The target was a GINS subunit domain-containing protein from unclassified Theionarchaea, possibly a single domain of it.

Target sequence: MHSTKIPVIPRREQTVEMNGEEYTLKEGELIELPKWLVPMLDVECVPLKSSEIKAMLMKERGPKLAEIPDDFYDRMEFSQDREAQKAFLQLLDVRLEKIAKMSCHPVDLELPDEEQVLYTQITELVATWKKDVVRKVLHQD

Starting minibinder: SFDQDEVRRIIKAFEYAKDRETPDLIRVVIGLVKDENLKRVLSDALRAGRTRQEVIDILRGLQ

Predicted structure:
């Protein structure tokens, strides 16, 4: 509903103006910012540790999509640990399969923005394709 | 020509900003963009009253 905020670390002093108000970001000072704003700024995120990703994998063993942090992909971008990267690829594969399956019979899901964009795109593609095939095969208008 | 890194970043901002009024979003982004050609594209979109998805579609066409 309201913009999701995620923790970031500015790489340099930066100023953002919103609603007539000016926000000054200080280099190196951890601050929570709206996620949509983050791509426009020169910031870093705290890296994900392999232990954190492995814990998420454990939660993902069930048939339903588990909740993952809103800043998951932002933090993964800064994870250089090979064990973390390996665990990430495993988690990504498992979640992708579930997201794709749910896109065939879509419901509202709470996903990080990156996955929400994907889920919406797949849902629209599948729905359009099915509609066209049914219309053609069943001779409908 | 358009700075492709900035185009990608702007698209992400618009994709993630589902709960914000599009004119307000455009105004914030214009203040942060460095590419003058992208500023013009966004200013035109603001004047035309483009929706969030229309802005995304326009930007994808610049890639």
């Amino acid at each position: 509903m309201h913009s999701t905020k995620i923790p970031v670390i500015p790489r340099r002093e930066q100023t953002v103006e919103m609603n007539g108000e000016e926000y000054t970001l200080k280099e190196g000072e951890l601050i929570e910012l709206p996620k949509w704003l983050v791509p426009m700024l020169d910031v870093e995120c705290v890296p994900l540790k392999s232990s954190e990703i492995k814990a998420m994998l454990m939660k993902e063993r069930g048939p339903k999509l588990a909740e993952i942090p809103d800043d998951f992909y932002d933090r993964m971008e800064f994870s250089q640990d090979r064990e973390a990267q390996k665990a990430f690829l495993q988690l990504l594969d498992v979640r992708l399969e579930k997201i794709a399956k749910m896109s065939c019979h879509p419901v509202d899901l709470e996903l990080p923005d990156e996955e929400q964009v994907l889920y919406t795109q797949i849902t629209e593609l599948v729905a359009t394709w099915k509609k066209d095939v049914v219309r053609k095969v069943l001779h409908q208008d | 020509s358009f700075d492709q890194d900035e185009v990608r970043r702007i698209i992400k901002a618009f994709e993630y900003a589902k709960d914000r009024e599009t004119p307000d979003l455009i105004r914030v982004v214009i203040g942060l963009v460095k590419d003058e050609n992208l500023k013009r594209v966004l200013s035109d979109a603001l004047r035309a009253g483009r929706t969030r998805q229309e802005v995304i579609d326009i930007l994808r066409g610049l890639q």

All structures and effects on binding described here came from computation, not from laboratory measurement.

For the first variant, carrying I10→V, D19→S and L32→Y, predicted affinity declined. In helix 2, Y32 kept the leucine's contacts with the target's M40 and L41, adding L37 and a hydrogen bond to the E17 backbone. V10 still met M40, while S19 let go of the target's M1. The binder shifted, perhaps to accommodate the ring: its K18 gained a salt bridge to D113, but its E15 left V117 and its Y16 left D113 and E114. The starting design remained the incumbent.

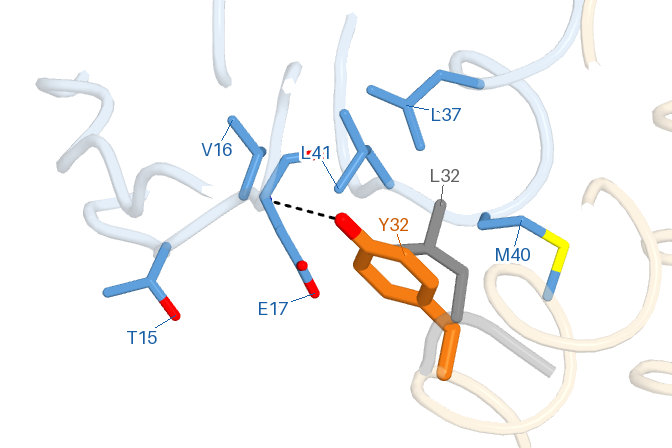
L32→Y near the target's E17, L37, M40 and L41, with the old side chain gray, the new one orange and target residues blue. In every panel, a dashed line is a polar contact in that particular model; some don't hold up in repeat predictions, and the text doesn't count them.

The next step, R20→Y, L25→I and L32→I, seemed to hurt binding in the model. Y20 and I25 stayed on the target's W36, Y20 hydrogen-bonded to its S3, and I32 reached its V16. However, the binder's Y16 traded D113 and E114 for E77, and E15 again left V117. The new contacts apparently did not repay those losses.

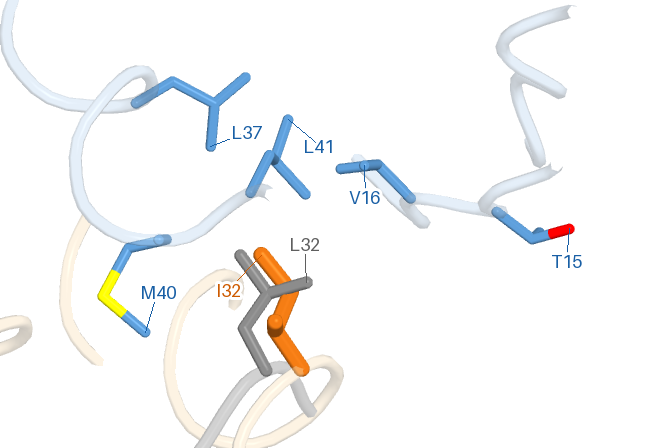
L32→I beside the target's V16, M40 and L41.

Here R9→D and E15→I, both in helix 1, were examined, and predicted binding was greatly diminished. D9 still lay against the target's P39, but I15 only grazed V117 and the binder's V29 lost M40. New polar contacts, from Y16 to the target's E114 and from K18 to D113, seemed poor compensation for the weaker hydrophobic packing.

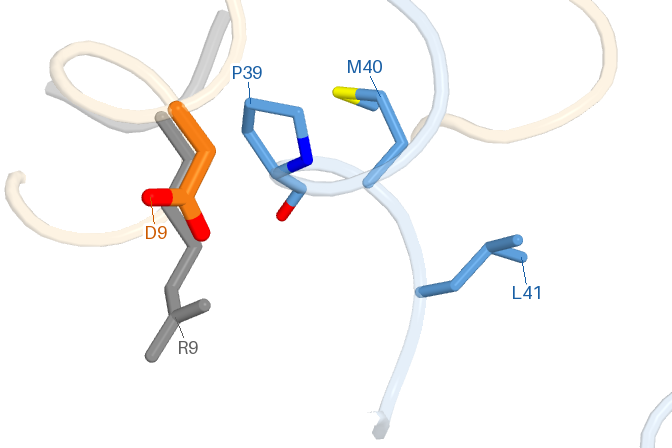
R9→D beside the target's P39, M40 and L41.

It was K18→S with V29→M that came next, giving a much looser predicted binder than the incumbent. S18 gave up a marginal contact with the target's Q116, while M29 reached W36 as well as M40. The longer side chain may have displaced its neighbors, for the binder moved, pulling its A13 off M40, E15 off V117 and Y16 off D113.

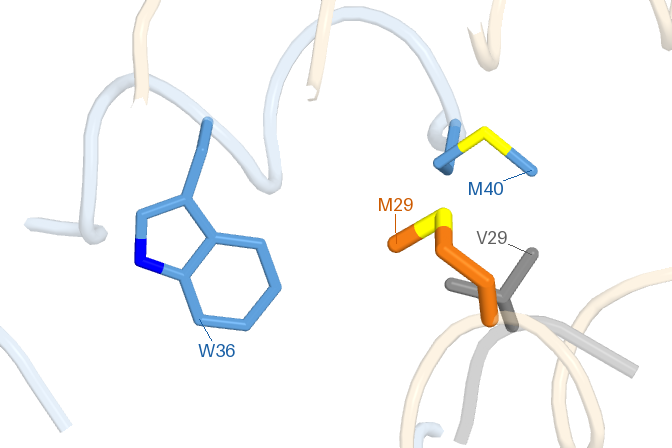
V29→M against the target's W36 and M40.

When it came to E15→L, D19→H and R60→Y, modelled binding got better. Their partners were unchanged: L15 rested on the target's V117, H19 on M1, and Y60 hardly reached Q121. Leucine suits a valine neighbor better than glutamate does, and shedding two carboxylates may have helped near the acidic D113 and E114, though no mutation was tested alone. All three were carried forward in the new incumbent, where the binder's R9 also hydrogen-bonded to the P39 backbone.

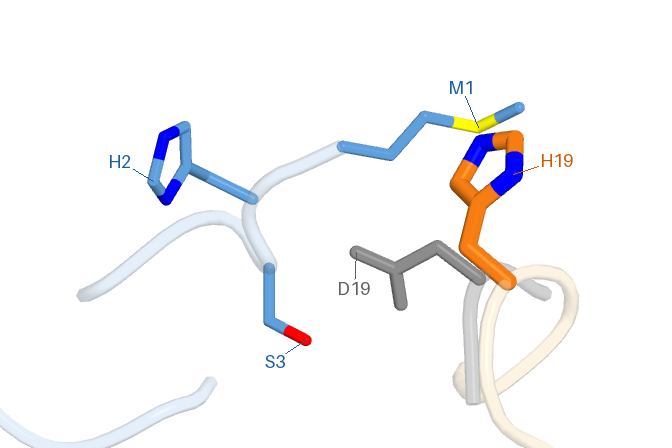
D19→H beside the target's M1, H2 and S3.

For the R9→Y and A17→M variant, predicted affinity fell sharply, and the binder could not be placed reliably. Tyrosine may have been unable to reproduce the arginine's hydrogen bond to the target's P39, and methionine may have crowded W36 where alanine had fitted.

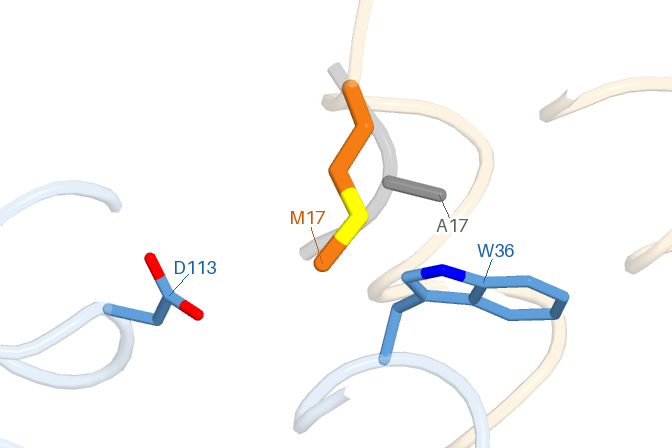
A17→M laid onto the earlier pose, near the target's W36 and D113.

Y16→N with L25→V seemed to hurt binding badly in the prediction. The tyrosine had spanned the target's K35, W36, P39, D113, E114 and V117, whereas the small asparagine retained only K35 and W36. V25 stayed on W36 and the binder's K12 paired with D74, but L15 left V117 and R9 lost its hydrogen bond. The ring probably tied two target helices into one binding surface.

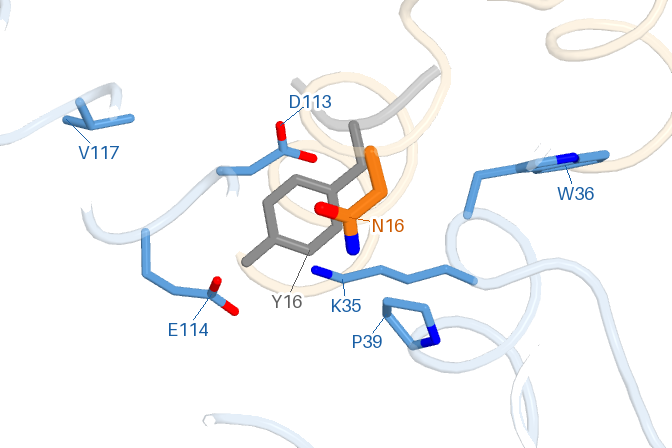
Y16→N among the target's K35, W36, P39, D113, E114 and V117.

The following step examined R9→V, A13→L and Y16→N, and computed binding was severely diminished. No trustworthy arrangement emerged. Besides removing the binder's ring and its hydrogen bond to P39, this put a bulky leucine where alanine had sat against the target's M40. Any of these could have contributed.

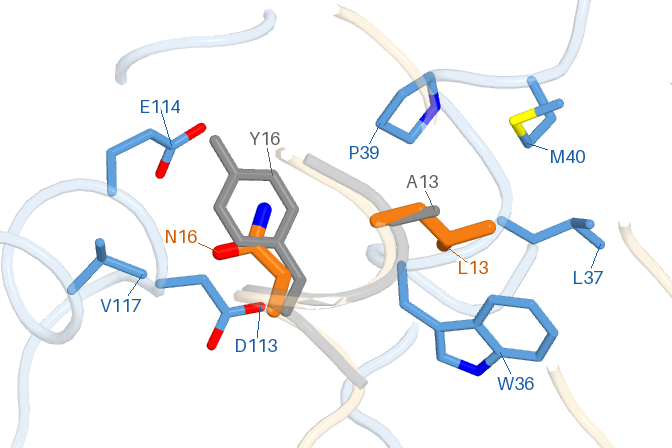
Y16→N and A13→L laid onto the earlier pose, near the target's W36, P39, M40 and V117.

Evaluating R9→E with H19→K gave a far looser predicted binder, again without a dependable pose. Glutamate cannot donate the hydrogen bond that arginine had made to the target's P39 backbone, and lysine may have suited M1 less well than histidine, but neither idea could be checked.

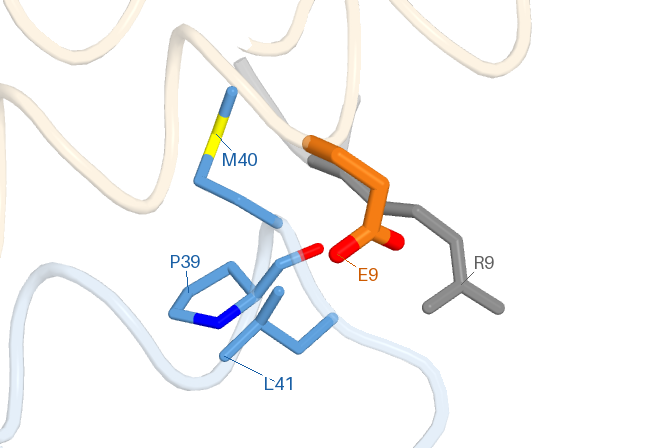
R9→E beside the target's P39, M40 and L41.

As for R20→Q and L32→V, predicted binding got much worse. Q20 kept the target's W36, but the shorter V32 held only M40 and lost L41, while the binder's Y16 slipped off V117. Leucine's reach probably mattered on this hydrophobic patch, although the lost positive charge at 20 could have counted too.

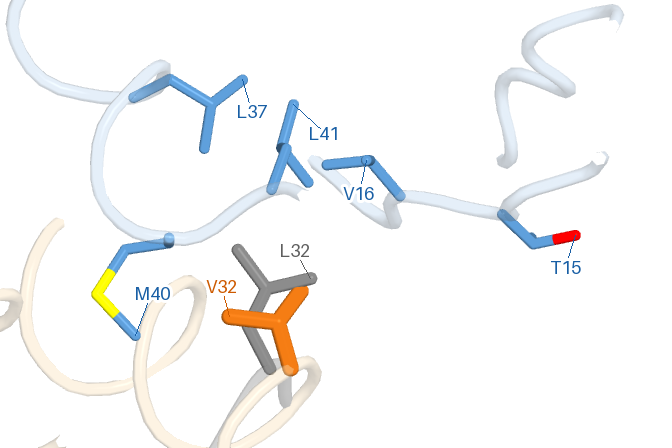
L32→V near the target's L37, M40 and L41.

With V28→F, L32→G and K34→A, computed affinity dropped steeply. F28 exchanged the target's M18 for L37 and M40 while keeping W36, but G32 scarcely touched M40 and lost L41. A34 removed a like-charge approach to the target's R12. Elsewhere the binder's K12 and Y16 found E77 and D74, while R9 lost its hydrogen bond and Y16 left V117. The phenyl ring apparently could not substitute for the missing leucine.

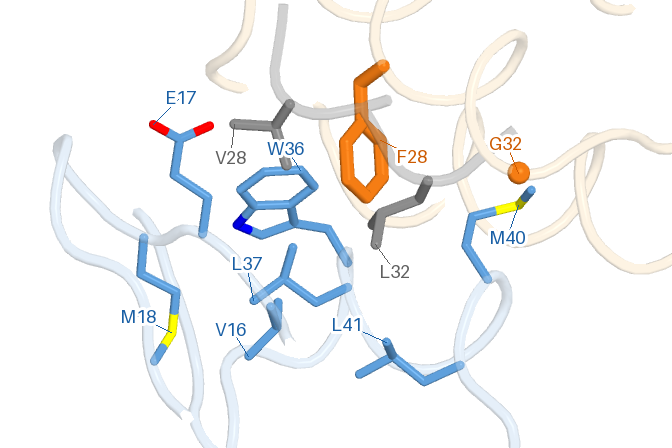
V28→F and L32→G near the target's M18, W36, L37, M40 and L41.

A13→L with R20→L looked very damaging to predicted binding, and the model found no convincing placement. Both new residues were hydrophobic, like their predecessors' target partners M40 and W36, but leucine may simply have been too large for position 13.

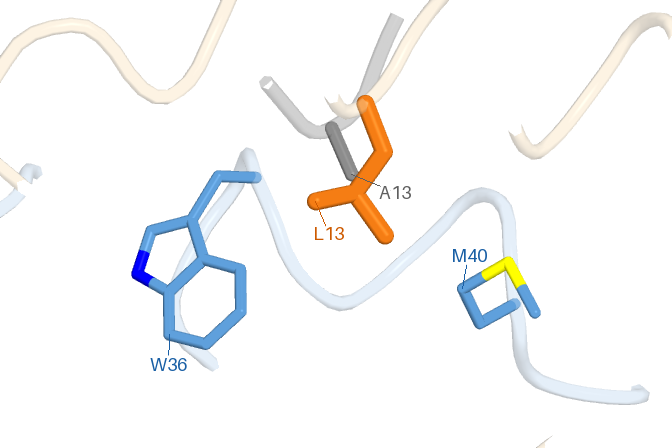
A13→L beside the target's W36 and M40.

Next A13→T and R20→K were examined, and modelled binding was enhanced. T13 kept the target's M40, added packing against W36 and hydrogen-bonded to that residue's backbone. Threonine offers a methyl and a hydroxyl in little space, which plausibly suited this site. K20 preserved both the positive charge and the W36 contact, and its share of the gain was not isolated. Both mutations entered the incumbent, in which R9 packed against P39 without the hydrogen bond.

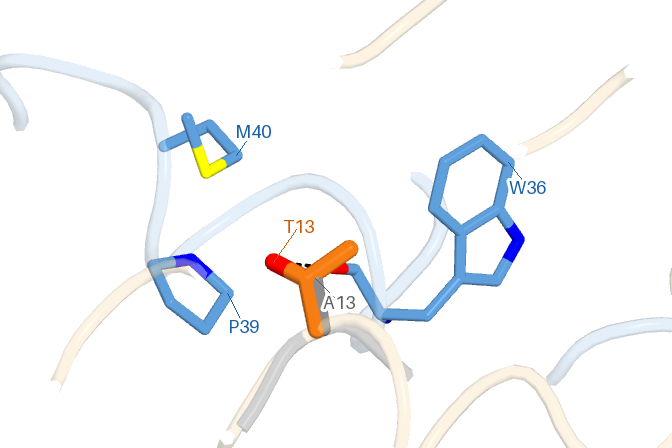
A13→T beside the target's W36, P39 and M40.

It was then the turn of R9→I, Y16→N and K20→I, which yielded a much looser predicted binder. I9 touched the target's P39 and M40, and I20 stayed on W36, but N16 kept only a glancing contact with W36. The binder also lost T13's hydrogen bond, L15's hold on V117 and V29's on M40, suggesting again that the tyrosine supported the surrounding interface.

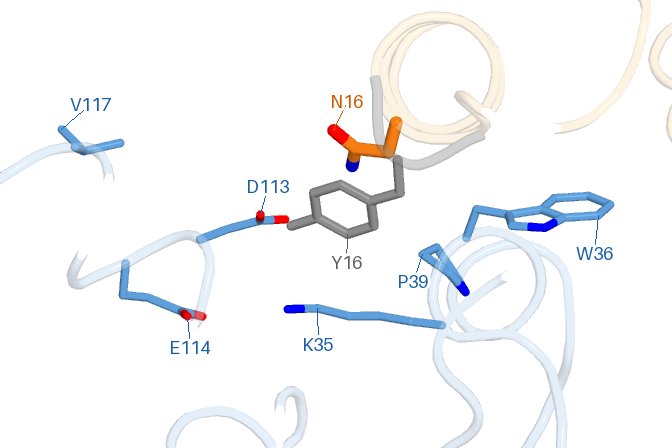
Y16→N among the target's K35, W36, P39, D113, E114 and V117.

When it came to R9→M, T13→L and V33→W, predicted binding got far worse, with no reliable pose. Leucine removed the hydroxyl that had bonded to the target's W36 and added bulk, as did tryptophan at a loop position that had only brushed M40. Crowding was a plausible cause, though R9's packing on P39 was also at stake.

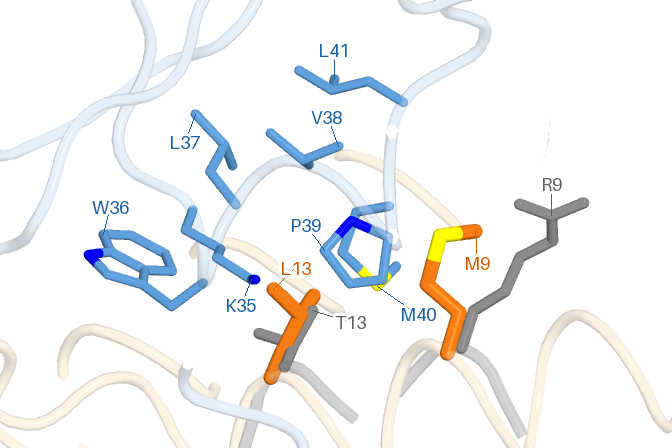
T13→L and R9→M laid onto the earlier pose, near the target's W36, P39 and M40.

For the R9→L and Y16→I variant, computed affinity declined heavily, and the binder's position was uncertain. Isoleucine is hydrophobic but probably lacked the ring's reach from the target's W36 to V117. The simultaneous loss of arginine beside P39 prevented assigning the effect to either mutation.

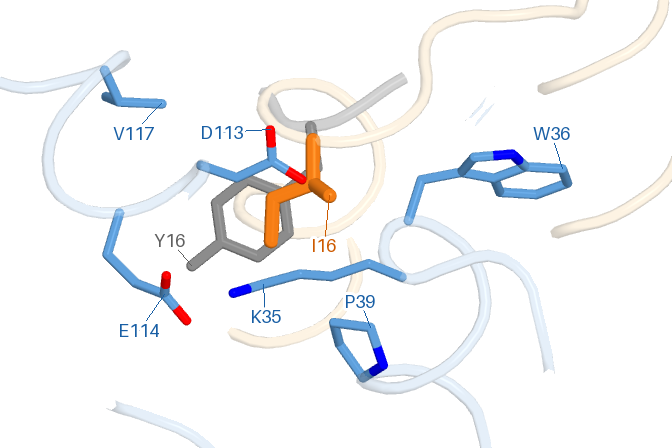
Y16→I laid onto the earlier pose, near the target's K35, W36, P39, D113, E114 and V117.

K18→R, D24→S and V33→I seemed about neutral for predicted binding. R18 preserved the salt bridge that the incumbent's K18 made with the target's D113, and added packing on Q116. S24 and I33 only skimmed the target's N19 and M40. The binder's K34 no longer approached R12, without evident benefit, and the incumbent stood.

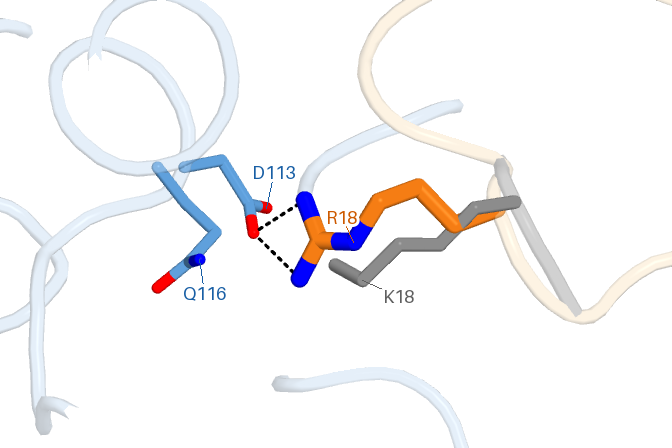
K18→R beside the target's D113 and Q116.

The best design overall carried A13→T, E15→L, D19→H, R20→K and R60→Y. It was predicted to bind better than the start, with a confidently modelled interface.

Final sequence: SFDQDEVRRIIKTFLYAKHKETPDLIRVVIGLVKDENLKRVLSDALRAGRTRQEVIDILYGLQ

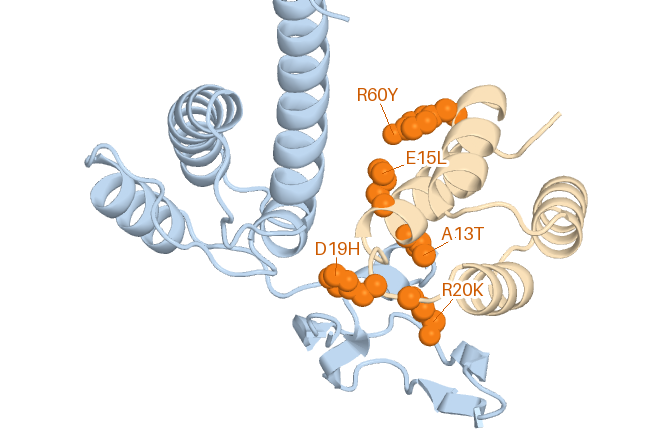
The final complex, with the target pale blue, the binder pale orange and side chains that differ from the start as orange spheres.

The predictions favored a binder that covered the target's W36, P39, M40 and L41 while reaching across to V117. On the binder's first helix, that meant tyrosine at 16 to span the two surfaces, leucine at 15 against V117, and a small residue at 13, with threonine able to bond to the W36 backbone. Aliphatic I10, L25, V28, V29 and L32 completed the hydrophobic face. In the loop, the favored designs kept alanine at 17, histidine at 19 by M1, and positive side chains at 18 near D113 and at 20 against W36.

The predictions argued against leucine at 13, smaller residues at 16, and replacing R9 or L32, although all of these came alongside other mutations. Extra contacts were not enough when they pulled the binder's 15 and 16 away from the target's D113, E114 and V117.